A nanobody against 3-oxo-tetronate 4-phosphate decarboxylase

The starting design was a nanobody of 113 residues, modelled with its three binding loops (CDRs) and part of its framework against 3-oxo-tetronate 4-phosphate decarboxylase from an uncultured Intestinimonas species.

Target, possibly one domain of the enzyme: MKYMPERRLFCELGRRMWEKGWVAANDGNLSMRVESGQLLVTPAGVSKGFMTPDMILLLDASGEPLDPGSPWVPSSELLLHLRCYELHGEINGVCHAHPPYATAFACARLPIDVPILGETLMSLGPVPCAPYARTGTPALALVAAPLLAKYNGVLLANHGAVTLGSDLQAAYLRMETLEHTARIHLNTRLLGGGVSLTSEEAAELR

Starting design: EVQLVESGGGVVQPGGSLRLSCVASRISVADSLNAWYRQTPGNQRDWLATIGVRGRTYYADSVKGRFTVSRDNAKNTVYLQMNSLRPEDTALYYCRDSLINYWGQGTLVTVSS

The two are predicted to dock like this:
């Protein structure tokens, strides 16, 4: 079976996403770009905490399955992933999940764009919120595209979040940063609001 | 309604060339992921080539160097230039818009002497 090390990485990250509470039931999806524009993607209808390497699907560059006889079908949100790869030549990993704190910002339709944490500034950057679109439709990818072309992470209104990376692990780690940052932002609002880094303080981190 | 209409198929001798066209209606090819596939009776569709939003192209090993996918945004048309045709290239050829998951009706290519 091709790409066994990569397929094992999907299973490990799916397990971590499930353990962290970023996904419930069958939601969430991961993808990775491999040779010749082909993709590896998580299956539909499977808990991401219970995946095995054979459940990960190899797709051609246009998103059709290449594995003969596989009983698994690609994620219902594959179009969102395909759009990300078409917007970026340097992106080889996409992570979509419903982490509770980031998703709360998405449900409030609020961005996470105030630089109160140096780690967020260095690794993730600002995270805007895309307009609402129906999950699992081409419209979702279209409304998110202008923001996905510019930002490393994007909130999807009333839905969840997407992060992009130079590889799958990088996309996953950006989702960790996003959720951690969202939790801290929410907590600072309970303390009366966060204090942004000044331009000078932010420049010192470079 | 959205339509993808293939044309340019026909009968050609081995070693010959054909250019297939896929004209889109009521959608734009400029912001899409377009692909060509082919199918022989009793077999699954084979992916051949993809052209992305930014013009990046990808090819199956079986056609790399012989087939070229391209797009003319002003004519809202996707092309497949097929050179050095072989009898095993005989098939029904389909174009697809992957971002809206839409397929054309197909155009038949027959390579025989």
């Amino acid at each position: 079976m091709k790409y066994m090390p990569e397929r094992r990485l999907f299973c490990e990250l799916g397990r971590r996403m499930w353990e962290k509470g970023w996904v419930a039931a069958n939601d969430g999806n991961l993808s990775m770009r491999v040779e010749s524009g082909q993709l590896l993607v998580t299956p539909a209808g499977v808990s991401k905490g219970f995946m095995t390497p054979d459940m990960i699907l190899l797709l051609d560059a246009s998103g059709e399955p290449l594995d003969p006889g596989s009983p698994w079908v690609p994620s219902s949100e594959l179009l969102l992933h395909l759009r990300c790869y078409e917007l970026h030549g340097e992106i080889n990993g996409v992570c979509h999940a419903h982490p509770p704190y980031a998703t709360a910002f998405a449900c409030a339709r609020l961005p996470i764009d105030v630089p109160i944490l140096g780690e967020t500034l260095m690794s993730l950057g600002p995270v805007p919120c895309a307009p609402y679109a129906r999950t699992g439709t081409p419209a979702l990818a279209l409304v998110a595209a202008p923001l996905l072309a510019k930002y490393n992470g994007v909130l999807l209104a009333n839905h969840g979040a997407v992060t992009l990376g130079s590889d799958l692990q990088a996309a996953y780690l950006r989702m960790e940063t996003l959720e951690h940052t969202a939790r801290i932002h929410l907590n600072t609002r309970l303390l009366g609001g966060g204090v942004s880094l000044t331009s000078e303080e932010a420049a010192e981190l470079r | 309604e959205v339509q993808l209409v293939e044309s340019g198929g026909g009968v050609v001798q081995p070693g010959g060339s054909l250019r297939l066209s896929c004209v889109a209606s009521r959608i734009s090819v400029a912001d899409s992921l377009n692909a060509w596939y082919r199918q022989t009776p009793g077999n699954q569709r084979d992916w051949l080539a993809t052209i992305g939003v930014r013009g990046r192209t990808y090819y199956a090993d079986s056609v790399k160097g012989r087939f070229t996918v391209s797009r003319d945004n002003a004519k809202n048309t996707v092309y497949l230039q097929m050179n050095s045709l072989r009898p095993e290239d005989t098939a029904l050829y389909y174009c697809r818009d992957s971002l809206i998951n839409y397929w054309g009706q197909g155009t038949l290519v027959t390579v025989s002497s």

Residues are numbered sequentially along each chain, not by an antibody scheme. Binding was never measured, and all structures and outcomes described here are computed predictions.

The binder spanned neighbouring patches of the target. Its Y37, W47, T50, R96, S98 and W103 gathered around the target loop from D60 to E64, while its L33 and V53 met the target helix bearing L82 and E86. Binder Y58 reached the target's R33, S36 and G37. Each step made a substitution in the template, the best design up to that point, and was judged against it.

1. Once G52H was made, the binder was predicted to grip the target more loosely than the template did. Glycine 52, in CDR2, had only grazed target E86, and with histidine there the binder could not be placed reliably. Glycine takes little room and permits unusual backbone angles, either of which may have mattered.

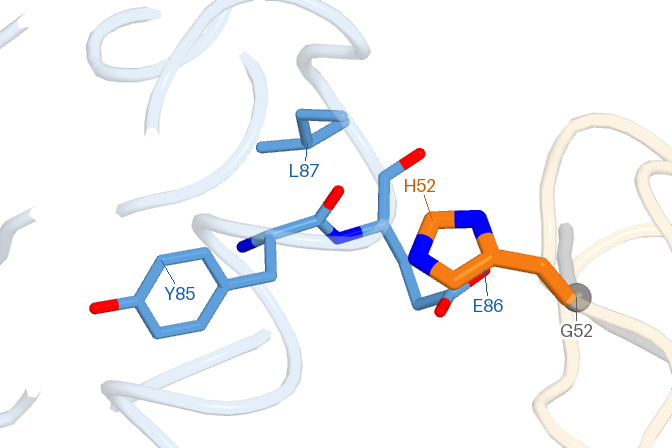
G52H, laid onto the earlier design's pose, near target Y85, E86 and L87, with the old side chain gray, the new one orange and target residues blue. Throughout, dashed lines are the polar contacts of just the one model drawn; the text follows the consensus of the predictions, so the two can differ.

2. Under D31E, the predicted interface became neither stronger nor weaker. This CDR1 residue just brushed target R83, whether as aspartate or glutamate. The longer side chain kept its negative charge but formed no salt bridge, and the template was retained.

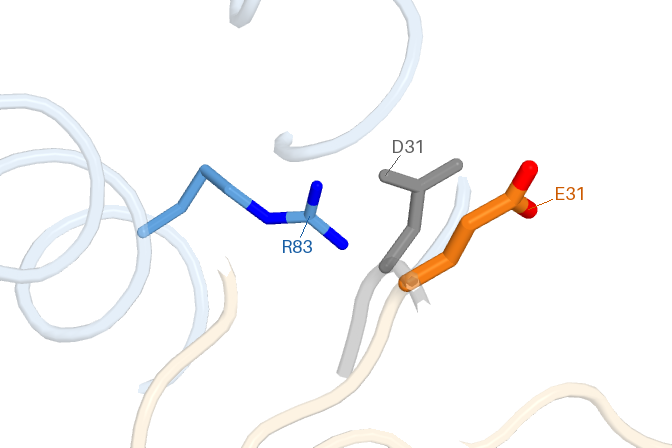
D31E beside target R83.

3. Next came G52Q, which tended to worsen predicted binding. Glycine's faint contact with target E86 gave way to an uncertain binding arrangement. Glutamine is more flexible than histidine, so their shared result suggested that this CDR2 position had little tolerance for a sizeable side chain.

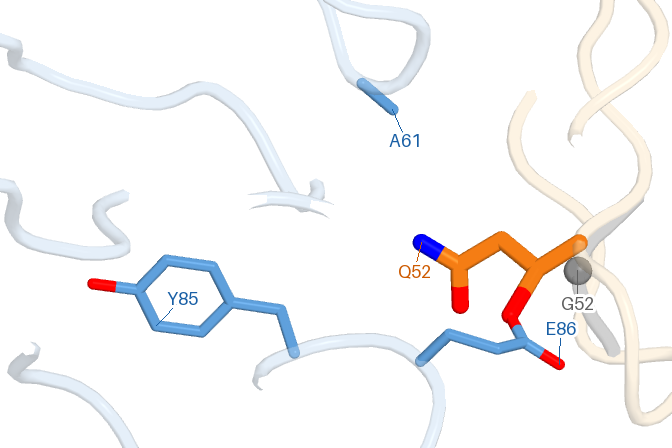
G52Q with target A61, Y85 and E86.

4. In the Y58Q variant, the modelled association with the target was weaker than in the template. The CDR2 tyrosine had hydrogen-bonded to target R33 and lain against S36, G37 and A61, whereas the variant had no dependable placement. Glutamine can also form hydrogen bonds, but probably could not replace the ring's broad, flat surface.

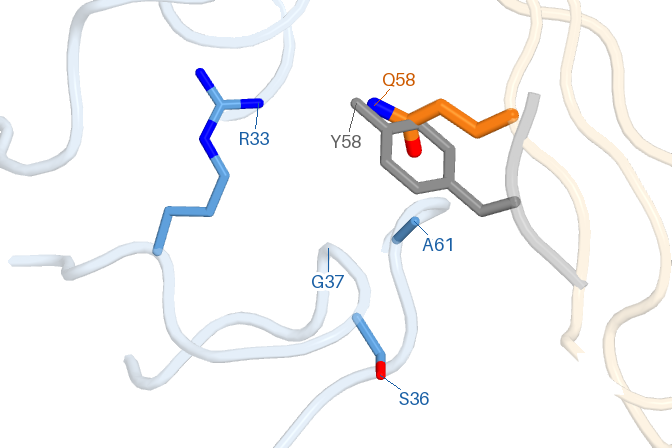
Y58Q with target R33, S36, G37 and A61.

5. With R96P in place, the binder was expected to hold the target more loosely. The CDR3 arginine had rested against target E64, formed a salt bridge with it and hydrogen-bonded to the backbone of S62. Proline offers neither charge nor a hydrogen-bond donor, and it constrains the backbone, which may explain why the modelled complex became uncertain.

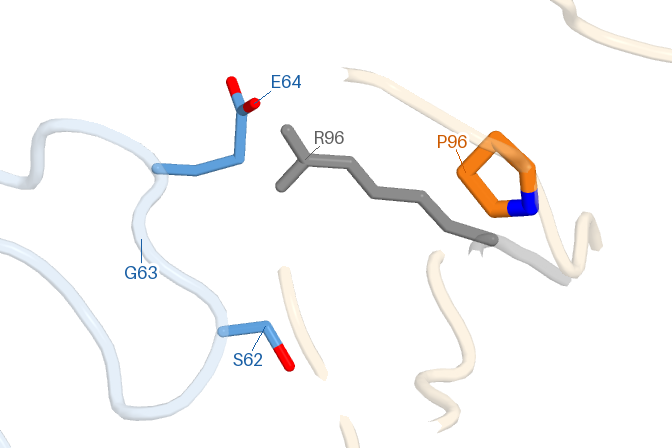
R96P, laid onto the earlier design's pose, with target S62, G63 and E64.

6. Under L33S, the computed interface became weaker. The CDR1 leucine had nestled against L82 and E86 on the target helix, but the serine variant found no convincing position on the target. A short, polar side chain presumably left that surface without its hydrophobic partner.

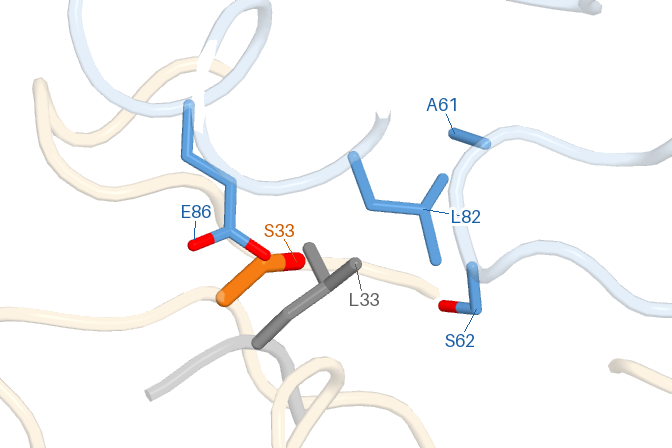
L33S with target A61, S62, L82 and E86.

7. The substitution S98F tended to worsen predicted binding. The CDR3 serine had sat against target S62 and hydrogen-bonded to its backbone. With phenylalanine the binder's placement was unreliable, plausibly because a large ring could not fit so close to the target loop.

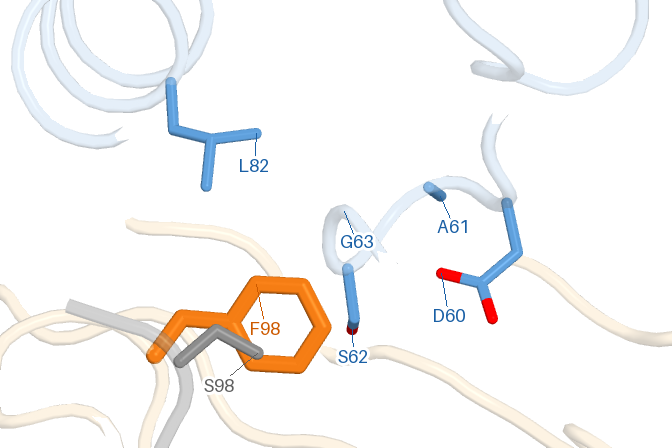
S98F, laid onto the earlier design's pose, with target residues D60 to G63 and L82.

8. In the D31W variant, predicted binding was weaker than in the template. Aspartate had made only glancing contact with target R83, so the lost contact hardly explained why the whole complex became doubtful. Since glutamate had been tolerated, tryptophan's bulk or its lack of negative charge may have been responsible.

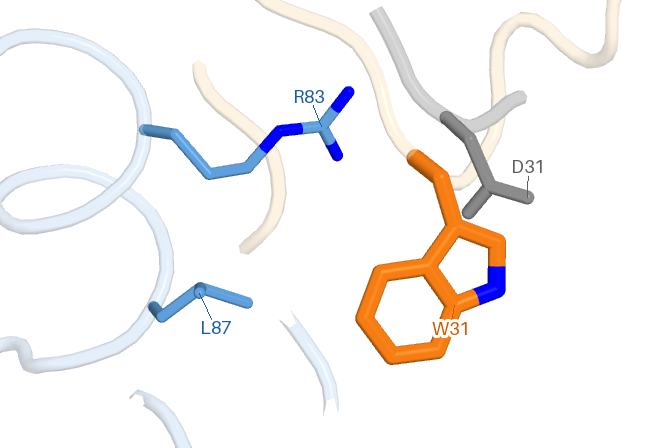
D31W with target R83 and L87.

9. Once T50I was made, the binder was predicted to grip more loosely. The CDR2 threonine had leaned on target A61 and hydrogen-bonded to S62, and its replacement left no trustworthy model of the complex. Isoleucine keeps threonine's branched shape but is larger and has no hydroxyl, so the missing hydrogen bond was a likely contributor.

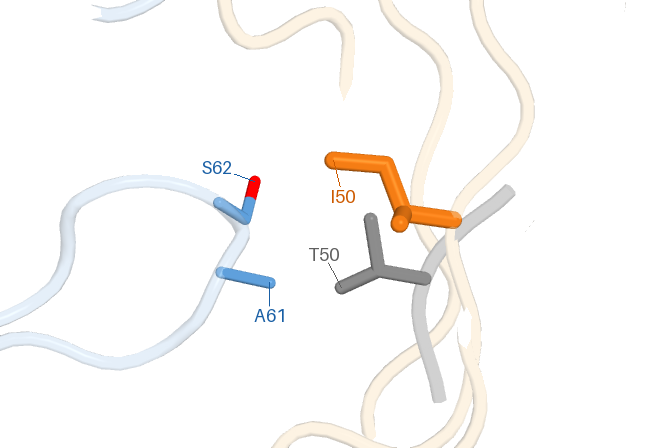
T50I with target A61 and S62.

10. Under T50W, the modelled interface became weaker. Threonine's contacts with target A61 and S62 again gave way to an unsettled placement. Tryptophan removed the same hydroxyl and added much more bulk, reinforcing the inference that this site suited a small polar residue.

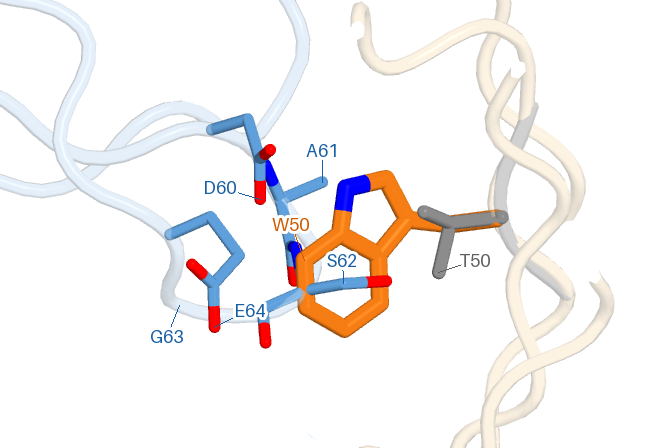
T50W, laid onto the earlier design's pose, with target residues D60 to E64.

11. Then came S98A, which tended to improve predicted binding. Alanine still sat against target S62, although serine's hydrogen bond to that residue's backbone was gone. Taken with the phenylalanine result, this suggested that small size mattered more here than polarity, though the contacts alone did not explain the gain. The S98A variant became the template.

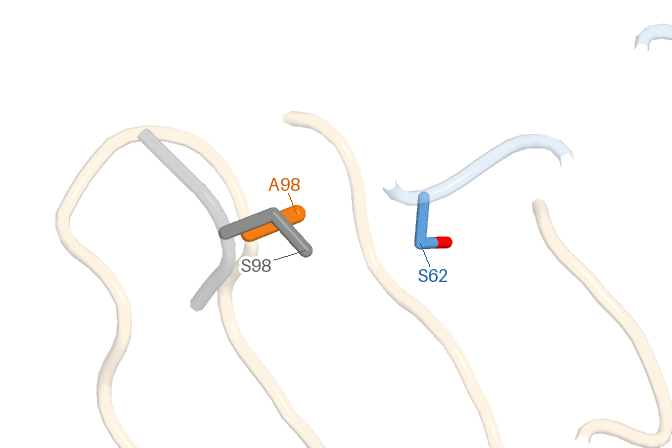
S98A beside target S62.

12. In the V53P variant, the computed association was weaker than in the template. The backbone of this CDR2 valine had hydrogen-bonded to target E86, whereas proline, which lacks a backbone NH, merely rested against it. Binder L33 gained contact with target L82, and binder R56 a hydrogen bond to the backbone of E86, but these apparently did not compensate.

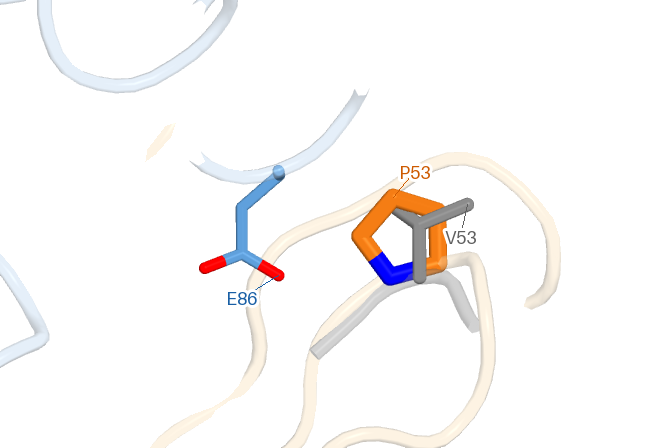
V53P beside target E86.

13. Once L99F was made, the binder was predicted to grip the target far more tightly than the template did. The CDR3 leucine had only skimmed target L79, L82, R83 and P138, while phenylalanine settled against L82, R83 and E86. Binder L33 also gained contacts with target S62 and L82. The ring probably filled space along the helix, covering a leucine and the nonpolar stems of the charged residues. The new template carried S98A and L99F.

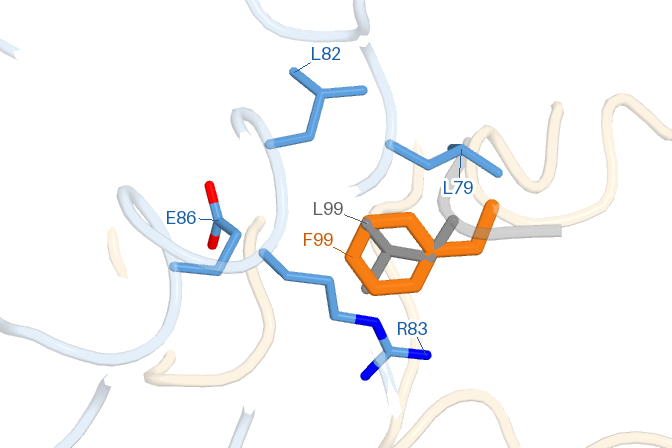
L99F with target L79, L82, R83 and E86.

14. Under T50I, now tried in this template, the predicted interface became far weaker. Isoleucine lay against target D60, A61 and S62 but lost threonine's hydrogen bond to S62. Binder Y37 and R96 gained hydrogen bonds to that serine, yet binder L33 lost contact with target L82, and binder W47 with target A61. Binder R56 also came near the like charge of target R33. The larger, nonpolar residue seemed to disturb the fit well beyond its own site.

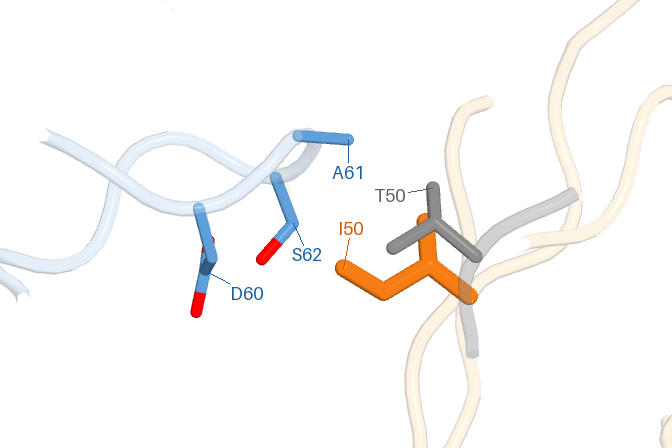
T50I with target D60, A61 and S62.

15. The substitution F99W tended to worsen predicted binding. Tryptophan lay against target L79 and R83, giving up phenylalanine's contacts with L82 and E86. New contacts elsewhere, from binder Y37 and T50 to target S62 and from binder R56 to the backbone of target E86, did not make up the difference. The larger ring probably could not occupy the spot that suited phenylalanine.

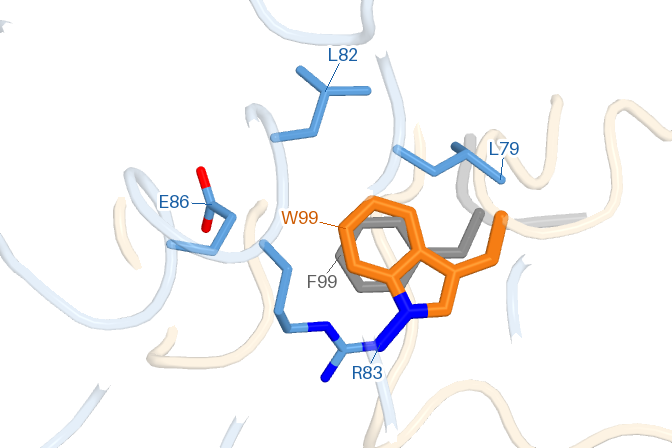
F99W with target L79, L82, R83 and E86.

16. In the N34M variant, the modelled association was stronger than in the template. The CDR1 asparagine had been in marginal contact with target S62, and methionine made no consistent contact with the target at all. The contacts therefore did not explain the gain, although better packing within the nanobody was one possibility. N34M joined S98A and L99F in the template.

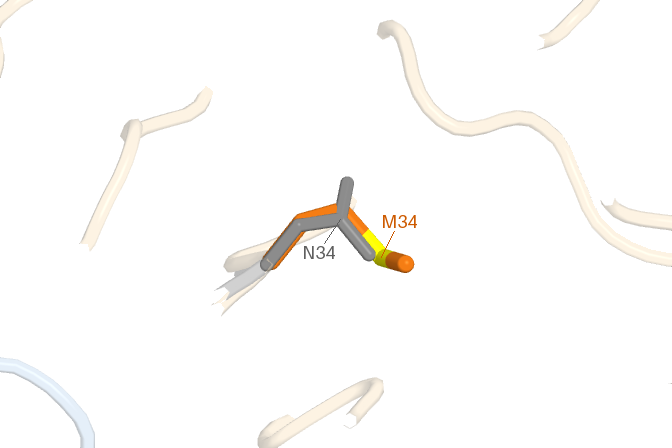
N34M, with no target residue close enough to be drawn.

17. With V53I in place, the binder was expected to grip about as tightly as the template did. Isoleucine kept valine's backbone hydrogen bond and packing with target E86 and also reached L87, while binder R54 gained contact with target G89. The added contacts brought no clear benefit, suggesting that the preserved backbone bond mattered more. Valine was retained.

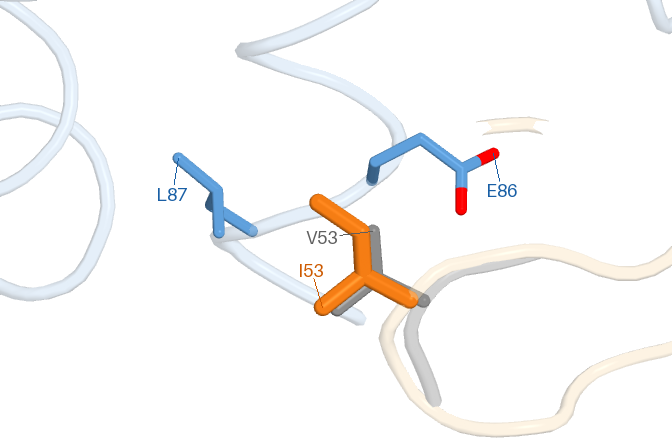
V53I with target E86 and L87.

18. Under Y58A, the computed interface became far weaker. Alanine lost the hydrogen bond to target R33 and scarcely reached S36, G37 and A61, which tyrosine had covered. A new contact between binder R56 and target G89 did not offset this. As with glutamine, removing the tyrosine ring appeared to strip away an important anchor.

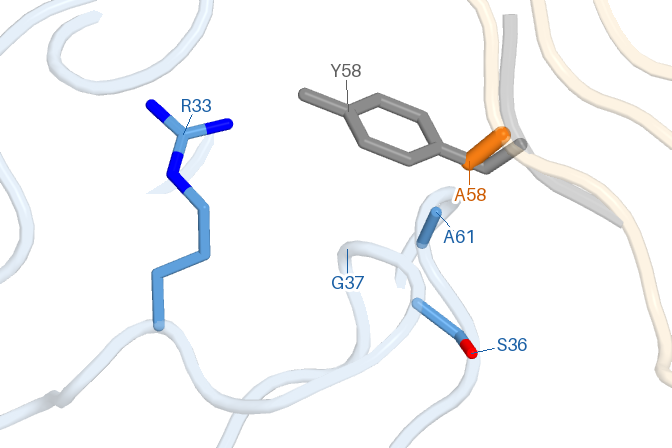
Y58A with target R33, S36, G37 and A61.

The best design overall came from step 16 and carried N34M, S98A and L99F. It was predicted to bind far better than the starting design, and its interface was modelled with confidence.

Final design: EVQLVESGGGVVQPGGSLRLSCVASRISVADSLMAWYRQTPGNQRDWLATIGVRGRTYYADSVKGRFTVSRDNAKNTVYLQMNSLRPEDTALYYCRDAFINYWGQGTLVTVSS

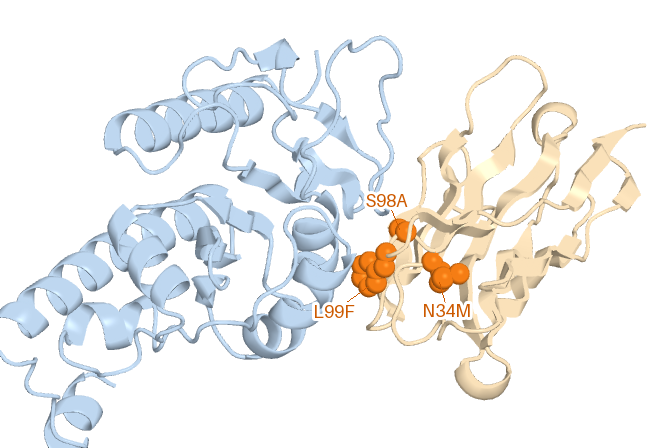
The whole final complex, with the target pale blue, the binder pale orange and the side chains that differ from the start shown as orange spheres.

Along the target helix bearing L82, R83 and E86, the predictions favored hydrophobic side chains of the right size: phenylalanine at binder position 99, rather than leucine or tryptophan, and leucine at 33. Position 53 suited valine or isoleucine, with a backbone free to hydrogen-bond to target E86. Beside the target loop from D60 to E64, they favored threonine at binder position 50 to hydrogen-bond to S62, a small alanine at 98, and arginine at 96 to pair with E64. The binder's framework residues Y37, W47 and W103 also lined this loop, but were never varied. The patch around target R33, S36 and G37 called for tyrosine at binder position 58, and methionine was preferred at 34 for reasons the contacts did not reveal.

The predictions argued against added bulk at binder positions 31, 50, 52 and 98, beyond the tolerated glutamate at 31, against proline at 53 or 96, and against trimming L33 or Y58. Overall, they favored a binder with compact residues close to the target loop and well-fitted aromatic rings on the surfaces beside it.